An antibody against this site on a Streptomyces ANTAR domain-containing protein faced a mixed chemical problem. The helices presented nonpolar side chains close to positively charged arginines, while the adjoining loops offered backbone groups that could hydrogen-bond either to water or to a binder. Every structure and binding effect described here was computed rather than measured, and should be read as a prediction.

Target sequence: MASPAQTGEAERLRQENAQLHRALDSRAVIDQARGMIMALAPCSSGAAWHVLVDVSQHANVKLRDVAHAMVSAGAGQPMPPELQDHLRRAFLRRRSAR

Starting antibody Fv: VH: QVQLQESGPGLVKPSETLSLTCTVSGFSLTLFSIHWVRQAPGKGLEWLGVIMLFQIIDYNTPFTSRLTISVDTSKNQFSLKLSSVTAADTAVYYCARFNNINPPHWGQGTLVTVSS VL: EIVLTQSPDFQSVTPKEKVTITCRASQSIDNYLHWYQQKPDQSPKLLIKHATTLESGIPSRFSGSGSGTDFTLTINSLEAEDAATYYCQQGNDIPATFGQGTKLEIK

The two are predicted to dock like this:
């Protein structure tokens, strides 16, 4: 039977582990979304990153949530119309900035 | 296996609208980008535009007022319409899937001649 | 838009000679430069992707080099079947752009 001190440390370690797993998951989904943008358009990995950041900033949505929406759309789930519009505008802004 | 096939009228009169269809198979339409490229006789490749997932469309600047690209995903069909054509629009028209990830696939092309 | 300028526009070549075709970009495109071969009445065929990577099934006499703005396609020992038009294409940003083409003929 674990002591109260051992139980408290185990709970702290579980919380830290959960935070680390969430961070790793966020990085993975962002990398997947970058690959999807490169598959949608002939563009560099850096350009794909800027598209994601552009959408995140203009939609006021966390970068990982934008990435999640894109990956889910590639799996057949509808993307929220507002995010679709921001994505379209991000592509158009890149063309104009050139 | 990825396949793209263009179809269209072959002959179009000046001032009328050129209409083409690209029928695709062998890849998922949940993630796509389809480009239209043309080539006038004896000339180089000219990019016309692209349609991507969520109907994100970009046109080459000289064509923005005359060109319409669309998709019907239920029929695996992409369409191109070019209005107010002249002899300068005589070309072989290609639909193609190309990007930095997937191997490129081009249709075999369809010749459209603009003549009275 | 990124402009690609090829050189030369045309070259008449003897079989077994080395052929060099250049492509210059108006701004850096890192290694997002691809080379295509087009024979008469055929669709373009990918030869080299990402400046230097030979596409599967393409003979090893073809090679690519360069990065940034200056790129080269080399045919080390030209064969008769290599008579074609060659295009560079950039995949760095939209819109996709092509070089004007280089036509190779056999003497």

Numbering is sequential along each chain and follows no antibody scheme. Binder residues are marked VH or VL, and all others belong to the target. Each mutant was built on the running best, initially the starting Fv, and compared with it.

## Mutant 1: VL Tyr32Arg

VL Tyr32Arg, in CDR-L1, left predicted affinity about the same and was not kept. The tyrosine had rested against Ser44 and hydrogen-bonded to the Ser45 backbone, whereas arginine found no lasting partner. The pose also shifted, trading some contacts around Met38 and Ala39 for new ones from VH Phe54 to Met36 and Met70. These gains may have offset the losses.

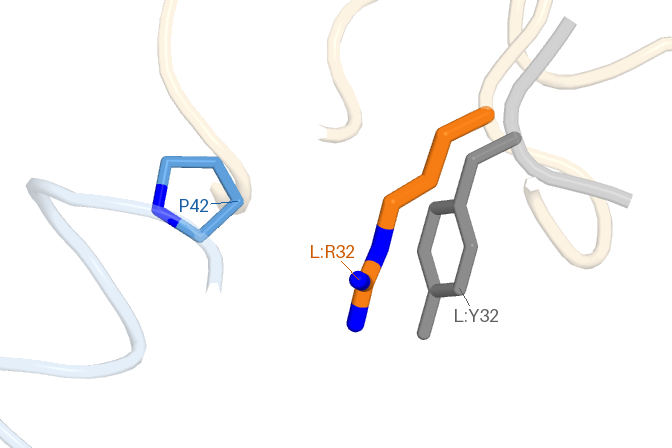
VL Tyr32Arg near Pro42, with the old binder overlaid on the new pose, the old side chain in gray, the new one in orange and the target in blue. These views use one predicted model apiece and draw its polar contacts as dashes; the text counts only contacts that most of the models share.

## Mutant 2: VH Met52Ala

Predicted affinity fell with VH Met52Ala, in CDR-H2, so methionine stayed. It had lain against Leu40 and Ala41, a nonpolar patch that alanine was probably too short to cover. The mutant could not be placed reliably on the target, so its own contacts were unknown.

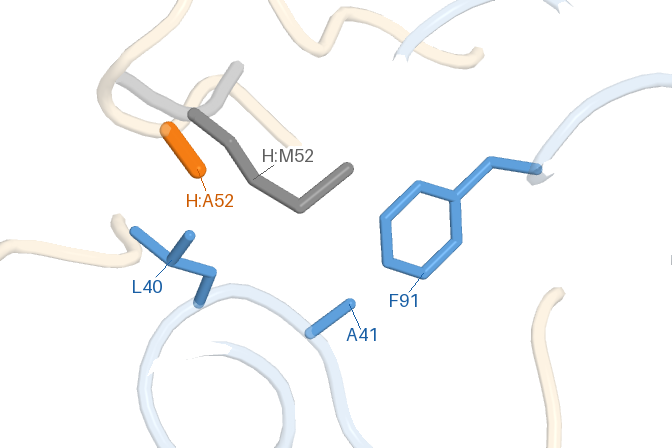
VH Met52Ala with Leu40, Ala41 and Phe91.

## Mutant 3: VL Gly91Leu

The CDR-L3 replacement VL Gly91Leu was predicted to boost binding greatly, and this mutant became the running best. Glycine had offered only a backbone hydrogen bond to Cys43. Leucine kept that bond and added a side chain against Pro42. Covering the nonpolar proline ring probably explained the gain, which came despite the loss of hydrogen bonds from VH Tyr59 to Arg95 and from VL Asn92 to Ser44.

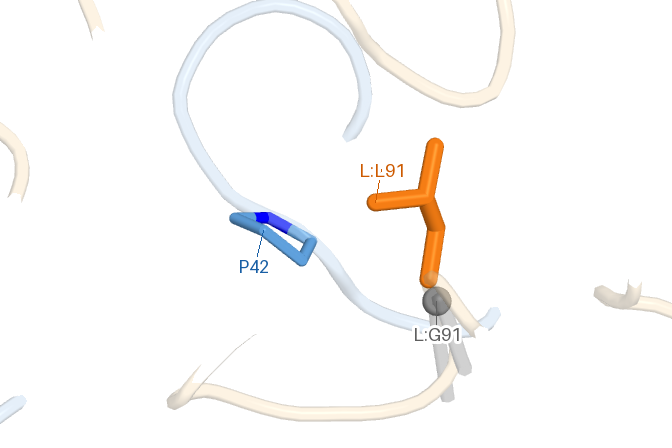
VL Gly91Leu beside Pro42.

## Mutant 4: VH Ile56Gln

With VH Ile56Gln, in CDR-H2, predicted affinity fell sharply, and the replacement was dropped. Isoleucine had nestled against Leu87, Arg88 and Phe91, but glutamine retained only Arg88. The backbone hydrogen bond from VH Phe54 to Arg88 also disappeared. A polar amide seemed a poor substitute for branched hydrocarbon on this helix face.

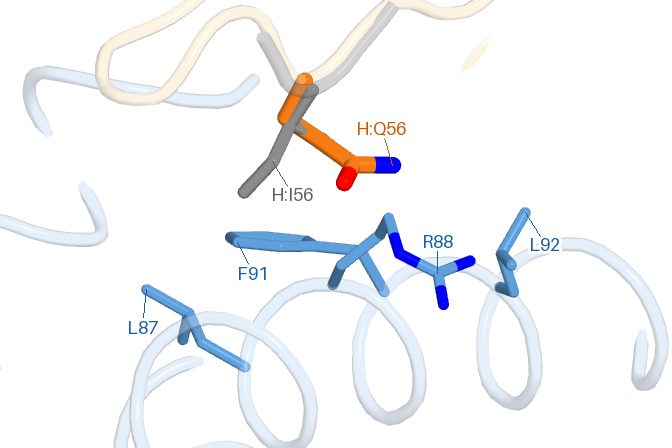
VH Ile56Gln with Leu87, Arg88, Phe91 and Leu92.

## Mutant 5: VL Asp30Glu

VL Asp30Glu, in CDR-L1, made no appreciable difference to predicted affinity, and the running best stood. Aspartate had made no consistent contact, and the longer glutamate merely grazed Ser44. Keeping the same charge at the rim apparently changed little.

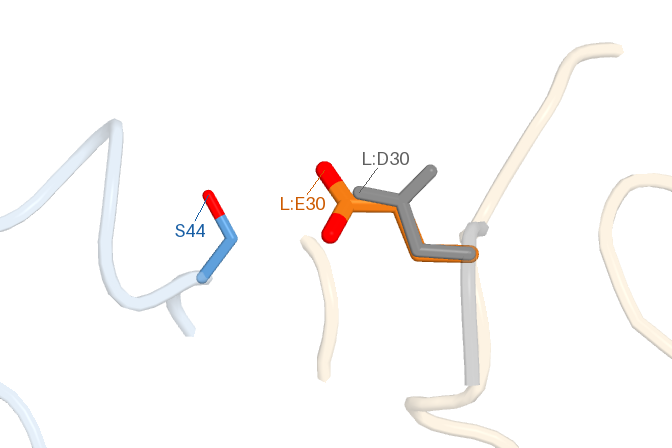
VL Asp30Glu near Ser44.

## Mutant 6: VH Gln55Pro, VL Asn92Asp, VL Ala96Gly

Together, VH Gln55Pro in CDR-H2 and VL Asn92Asp and VL Ala96Gly in CDR-L3 were predicted to diminish binding, and none was kept. The aspartate hydrogen-bonded to Ser44, where asparagine had only brushed the loop. Proline and glycine gave up faint contacts with Arg88 and Pro42, respectively. Elsewhere, hydrogen bonds to Gly74 and Arg88 and a salt bridge to Arg98 were lost. Altered loop flexibility may have contributed, but no single replacement could be blamed.

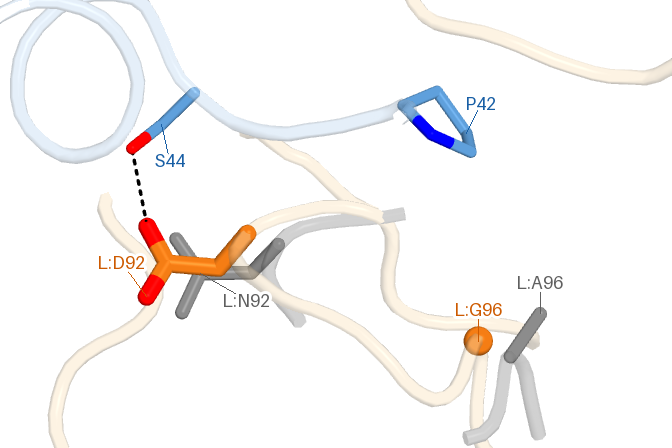
VL Asn92Asp and VL Ala96Gly with Pro42 and Ser44.

## Mutant 7: VH Leu53Ser, VL Asp30Glu, VL Ile94Leu

When VH Leu53Ser (CDR-H2), VL Asp30Glu (CDR-L1) and VL Ile94Leu (CDR-L3) were combined, predicted affinity rose, and all three entered the running best. Their own contacts hardly changed. The serine skimmed Leu40 as its predecessor had, the glutamate grazed Ser44, and VL Leu94 kept the contact with Pro42 and the backbone hydrogen bond to Arg98.

Nearby, VL Asn92 regained its backbone bond with Ser44 and VL Pro95 settled against Arg98, while VH Leu31 exchanged Leu40 for Gly74. Small adjustments in fit may therefore have been responsible. VL Asp30Glu had been neutral alone, and the other two replacements were not separated.

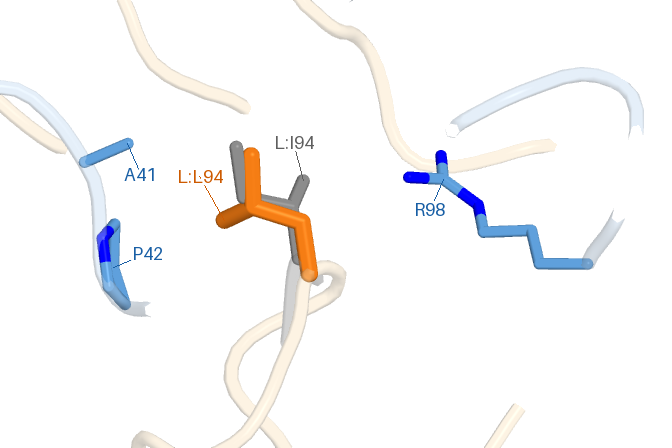
VL Ile94Leu with Ala41, Pro42 and Arg98.

## Mutant 8: VH Asn99Gln

VH Asn99Gln, in CDR-H3, was predicted to diminish binding severely and was discarded. Both amides hydrogen-bonded to the Ala39 backbone, but only asparagine also fitted snugly against that residue. VH Ser33 lost its packing with Leu40, and VL Tyr32 lost its bond to Ser45. The extra methylene may have preserved the hydrogen bond at the expense of the surrounding fit.

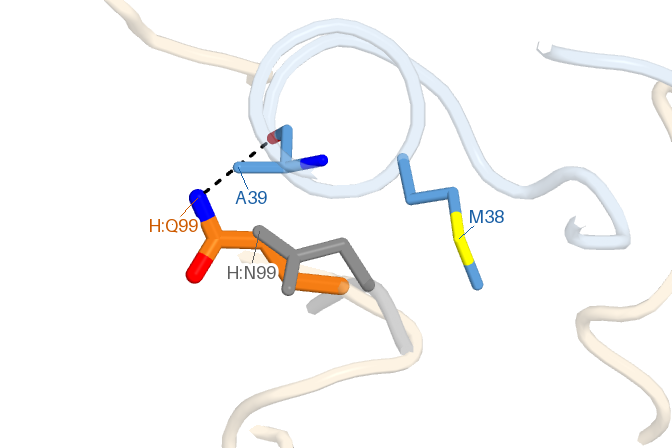
VH Asn99Gln with Met38 and Ala39.

## Mutant 9: VH Phe54Lys

After the CDR-H2 replacement VH Phe54Lys, predicted affinity fell steeply, so phenylalanine was retained. Its ring had lain against Met79, Gln84 and Leu87, and its backbone had hydrogen-bonded to Arg88. Lysine kept only Gln84. The likely costs were lost nonpolar contact and a positive charge brought near an arginine-rich helix.

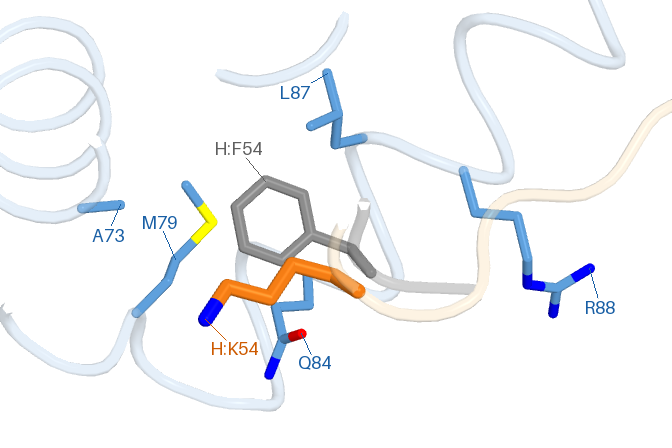
VH Phe54Lys with Ala73, Met79, Gln84, Leu87 and Arg88.

## Mutant 10: VH Ile56Asp

VH Ile56Asp brought a large fall in predicted affinity and was not carried forward. Aspartate stayed against Arg88 and formed a salt bridge with Arg95, but like glutamine it let go of Leu87 and Phe91. The new charge pair apparently could not repay the loss of hydrophobic contact.

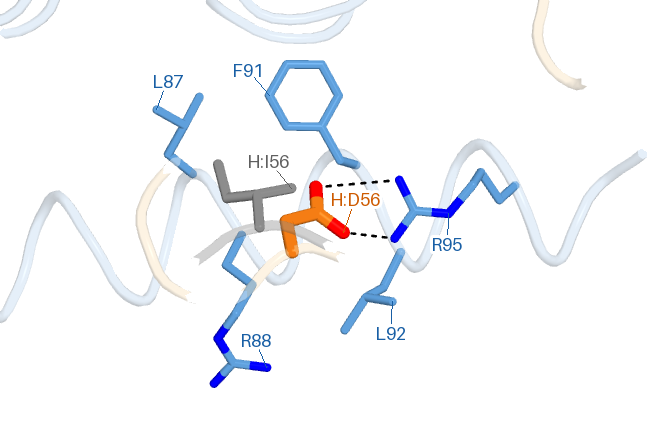
VH Ile56Asp with Leu87, Arg88, Phe91, Leu92 and Arg95.

## Mutant 11: VH Asn100Gln

With VH Asn100Gln, in CDR-H3, predicted affinity held about level, and asparagine stayed. Glutamine preserved the hydrogen bond to the Cys43 backbone and added both packing and a backbone bond with Met38. However, VL Tyr32 lost its own contact with Met38, so the changes may have cancelled. The lengthening that had been so costly at VH position 99 was tolerated one residue away.

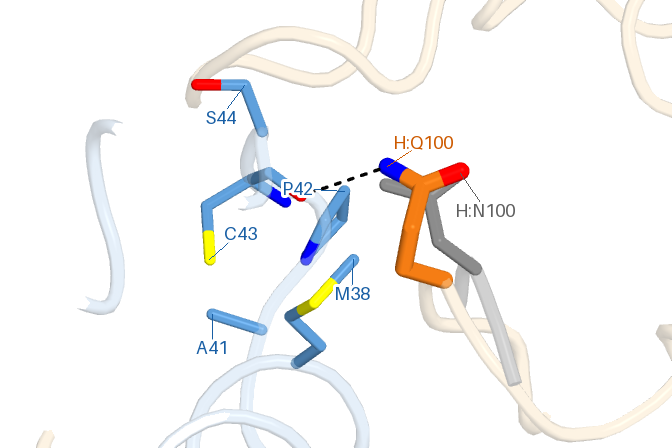
VH Asn100Gln with Met38, Ala41, Pro42, Cys43 and Ser44.

## Mutant 12: VH Phe54Gln

The replacement VH Phe54Gln was predicted to diminish binding and was set aside. Like lysine, glutamine kept Gln84 but lost Met79, Leu87 and the backbone bond to Arg88. Both results suggested that the ring's nonpolar surface mattered, and the milder penalty here may have reflected glutamine's lack of charge.

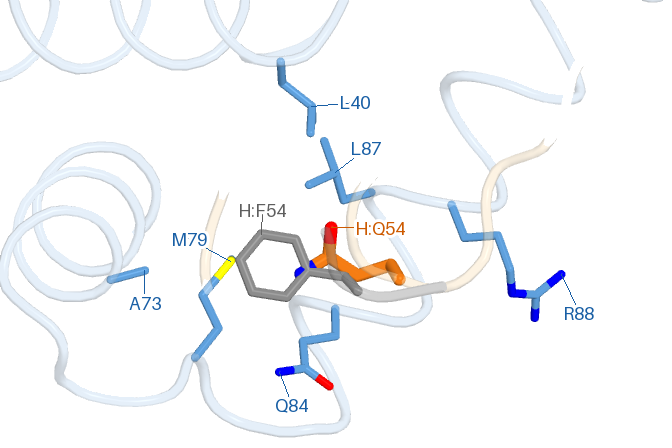
VH Phe54Gln with Leu40, Ala73, Met79, Gln84, Leu87 and Arg88.

## Mutant 13: VH Gln55Ser

VH Gln55Ser left predicted affinity essentially unchanged and was not adopted. Glutamine and serine each made only glancing contact with Arg88. Although it lay between two sensitive CDR-H2 positions, this side chain seemed to contribute little.

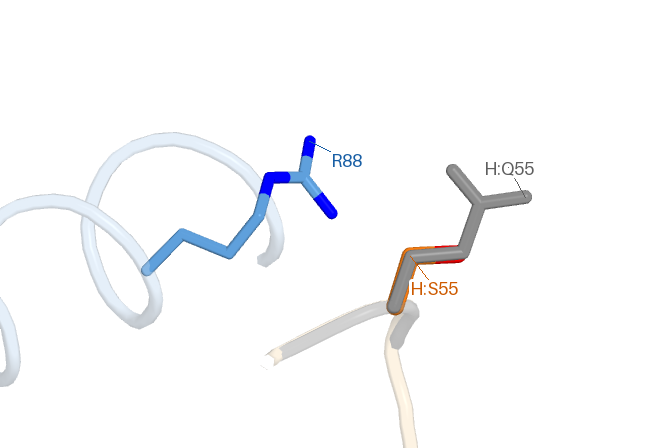
VH Gln55Ser near Arg88.

## Mutant 14: VH Tyr59Asp, VL Leu91Ile, VL Asp93Thr

With VH Tyr59Asp in CDR-H2 joined to VL Leu91Ile and VL Asp93Thr in CDR-L3, predicted affinity fell, and the running best stood. VH Asp59 and VL Thr93 made backbone hydrogen bonds with Arg98 and Pro42, respectively, where earlier contacts had been faint. VL Ile91 still lay against Pro42 but lost the backbone bond with Cys43, and VL Leu94 lost its bond to Arg98. Isoleucine branches closer to the backbone than leucine and may have disturbed the loop, though its effect was not isolated.

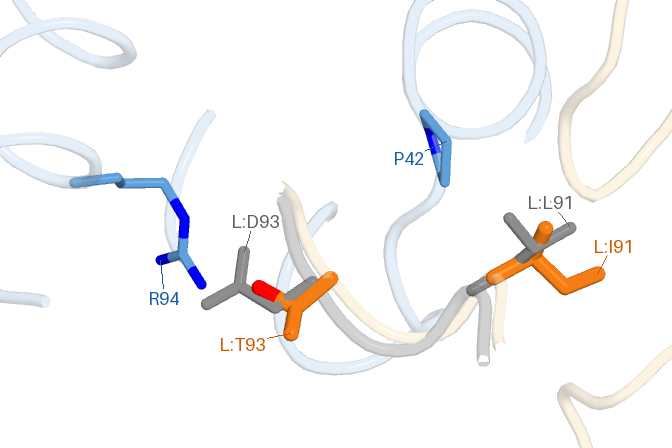
VL Leu91Ile and VL Asp93Thr with Pro42 and Arg94.

## Mutant 15: VH Asn102Val

VH Asn102Val, in CDR-H3, was predicted to leave binding much as it was, and it was not kept. Asparagine had just reached Ala39, while valine had no persistent contact. New packing of VH Met52 with Phe91 and VH Phe98 with Pro42 brought no evident benefit.

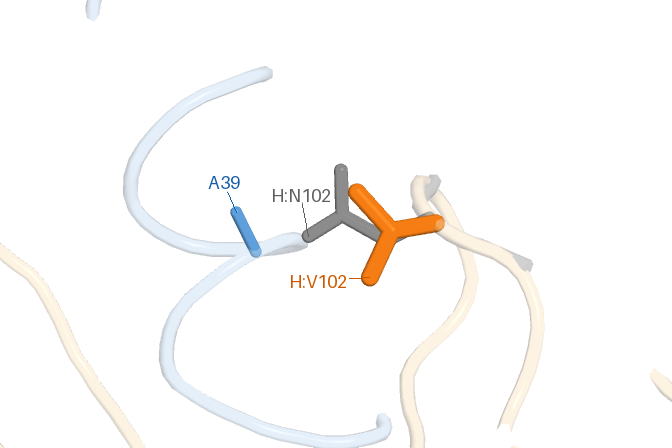
VH Asn102Val near Ala39.

## Mutant 16: VH Ser33Gly

The CDR-H1 replacement VH Ser33Gly was predicted to boost binding, giving a new running best. Serine had pressed against Leu40 and hydrogen-bonded to the backbones of Ala39 and Leu40. Glycine only brushed those residues, and nothing was gained elsewhere, so the contacts did not explain the improvement. Relief of crowding or greater backbone freedom remained possibilities.

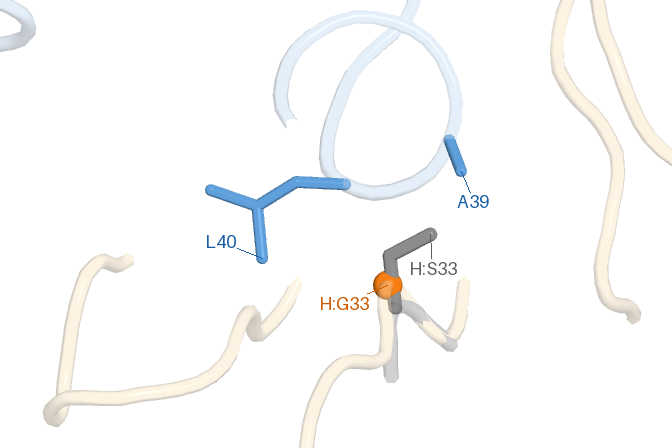
VH Ser33Gly with Ala39 and Leu40.

## Mutant 17: VH Thr30Gln

On making VH Thr30Gln, in CDR-H1, predicted affinity scarcely moved, so threonine remained. Its hydrogen bond to the Gly74 backbone gave way to a glutamine contact with Gly76, apparently an even exchange.

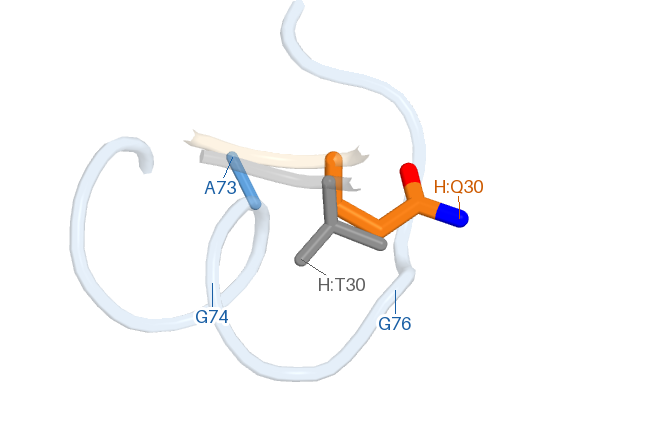
VH Thr30Gln with Ala73, Gly74 and Gly76.

## Mutant 18: VH Leu31Asp

VH Leu31Asp, also in CDR-H1, was predicted to diminish binding and was dropped. Leucine had lain against Met36, Leu40 and Gly74, whereas aspartate only skirted Ala39 and Leu40. The neighbouring VH Thr30 also lost its bond to Gly74. A short, charged side chain was probably ill suited to this largely nonpolar patch.

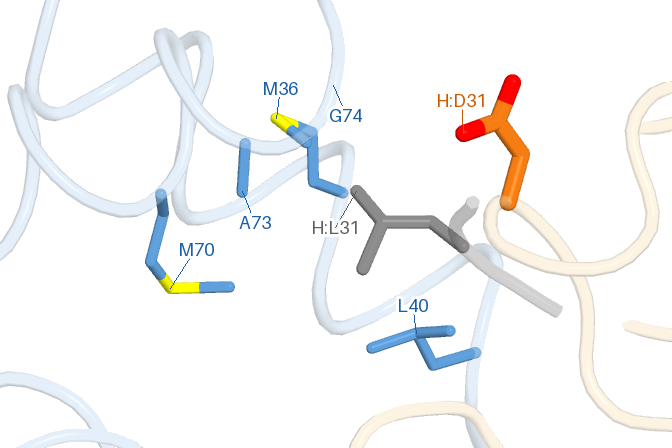
VH Leu31Asp with Met36, Leu40, Met70, Ala73 and Gly74.

## The overall best

Mutant 16 was the best design overall, with a confidently modelled interface and predicted affinity far above that of the start. It carried VH Ser33Gly, VH Leu53Ser, VL Asp30Glu, VL Gly91Leu and VL Ile94Leu.

Final sequence: VH: QVQLQESGPGLVKPSETLSLTCTVSGFSLTLFGIHWVRQAPGKGLEWLGVIMSFQIIDYNTPFTSRLTISVDTSKNQFSLKLSSVTAADTAVYYCARFNNINPPHWGQGTLVTVSS VL: EIVLTQSPDFQSVTPKEKVTITCRASQSIENYLHWYQQKPDQSPKLLIKHATTLESGIPSRFSGSGSGTDFTLTINSLEAEDAATYYCQQLNDLPATFGQGTKLEIK

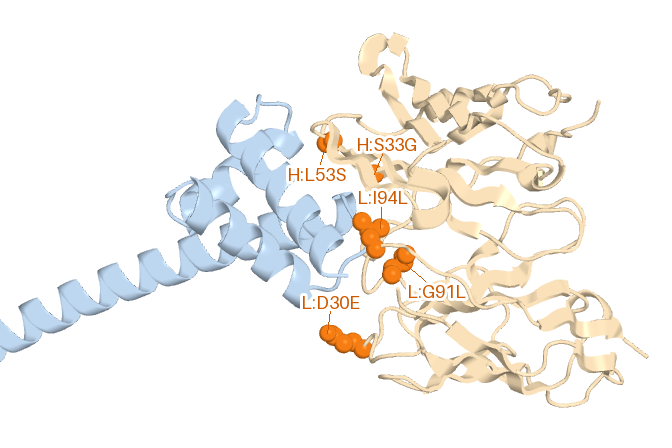
The whole final complex, with the target in pale blue, the binder in pale orange and the side chains that differ from the start as orange spheres.

## What the predictions favored

The predictions favored substantial nonpolar side chains on the target's hydrophobic patches. These were VH Leu31 against Met36 and Leu40, VH Met52 against Leu40, Ala41 and Phe91, VH Phe54 against Met79 and Leu87, VH Ile56 against Leu87 and Phe91, and VL Leu91 against Pro42.

Polar contacts surrounded this core. The short amide of VH Asn99 suited Ala39, VH Asn100 and the CDR-L3 backbone bonded to the loop at Cys43 and Ser44, and VH Asp58 and VL Asp93 paired with arginines, although those salt bridges were never tested alone. Glycine was preferred to serine at VH position 33. VH positions 30, 55, 100 and 102 and VL positions 30 and 32 each tolerated the replacement tried there singly.

The predictions argued against polar or charged side chains at VH positions 31, 54 and 56, even when a salt bridge resulted. They also disfavored trimming VH Met52 to alanine or lengthening VH Asn99 to glutamine.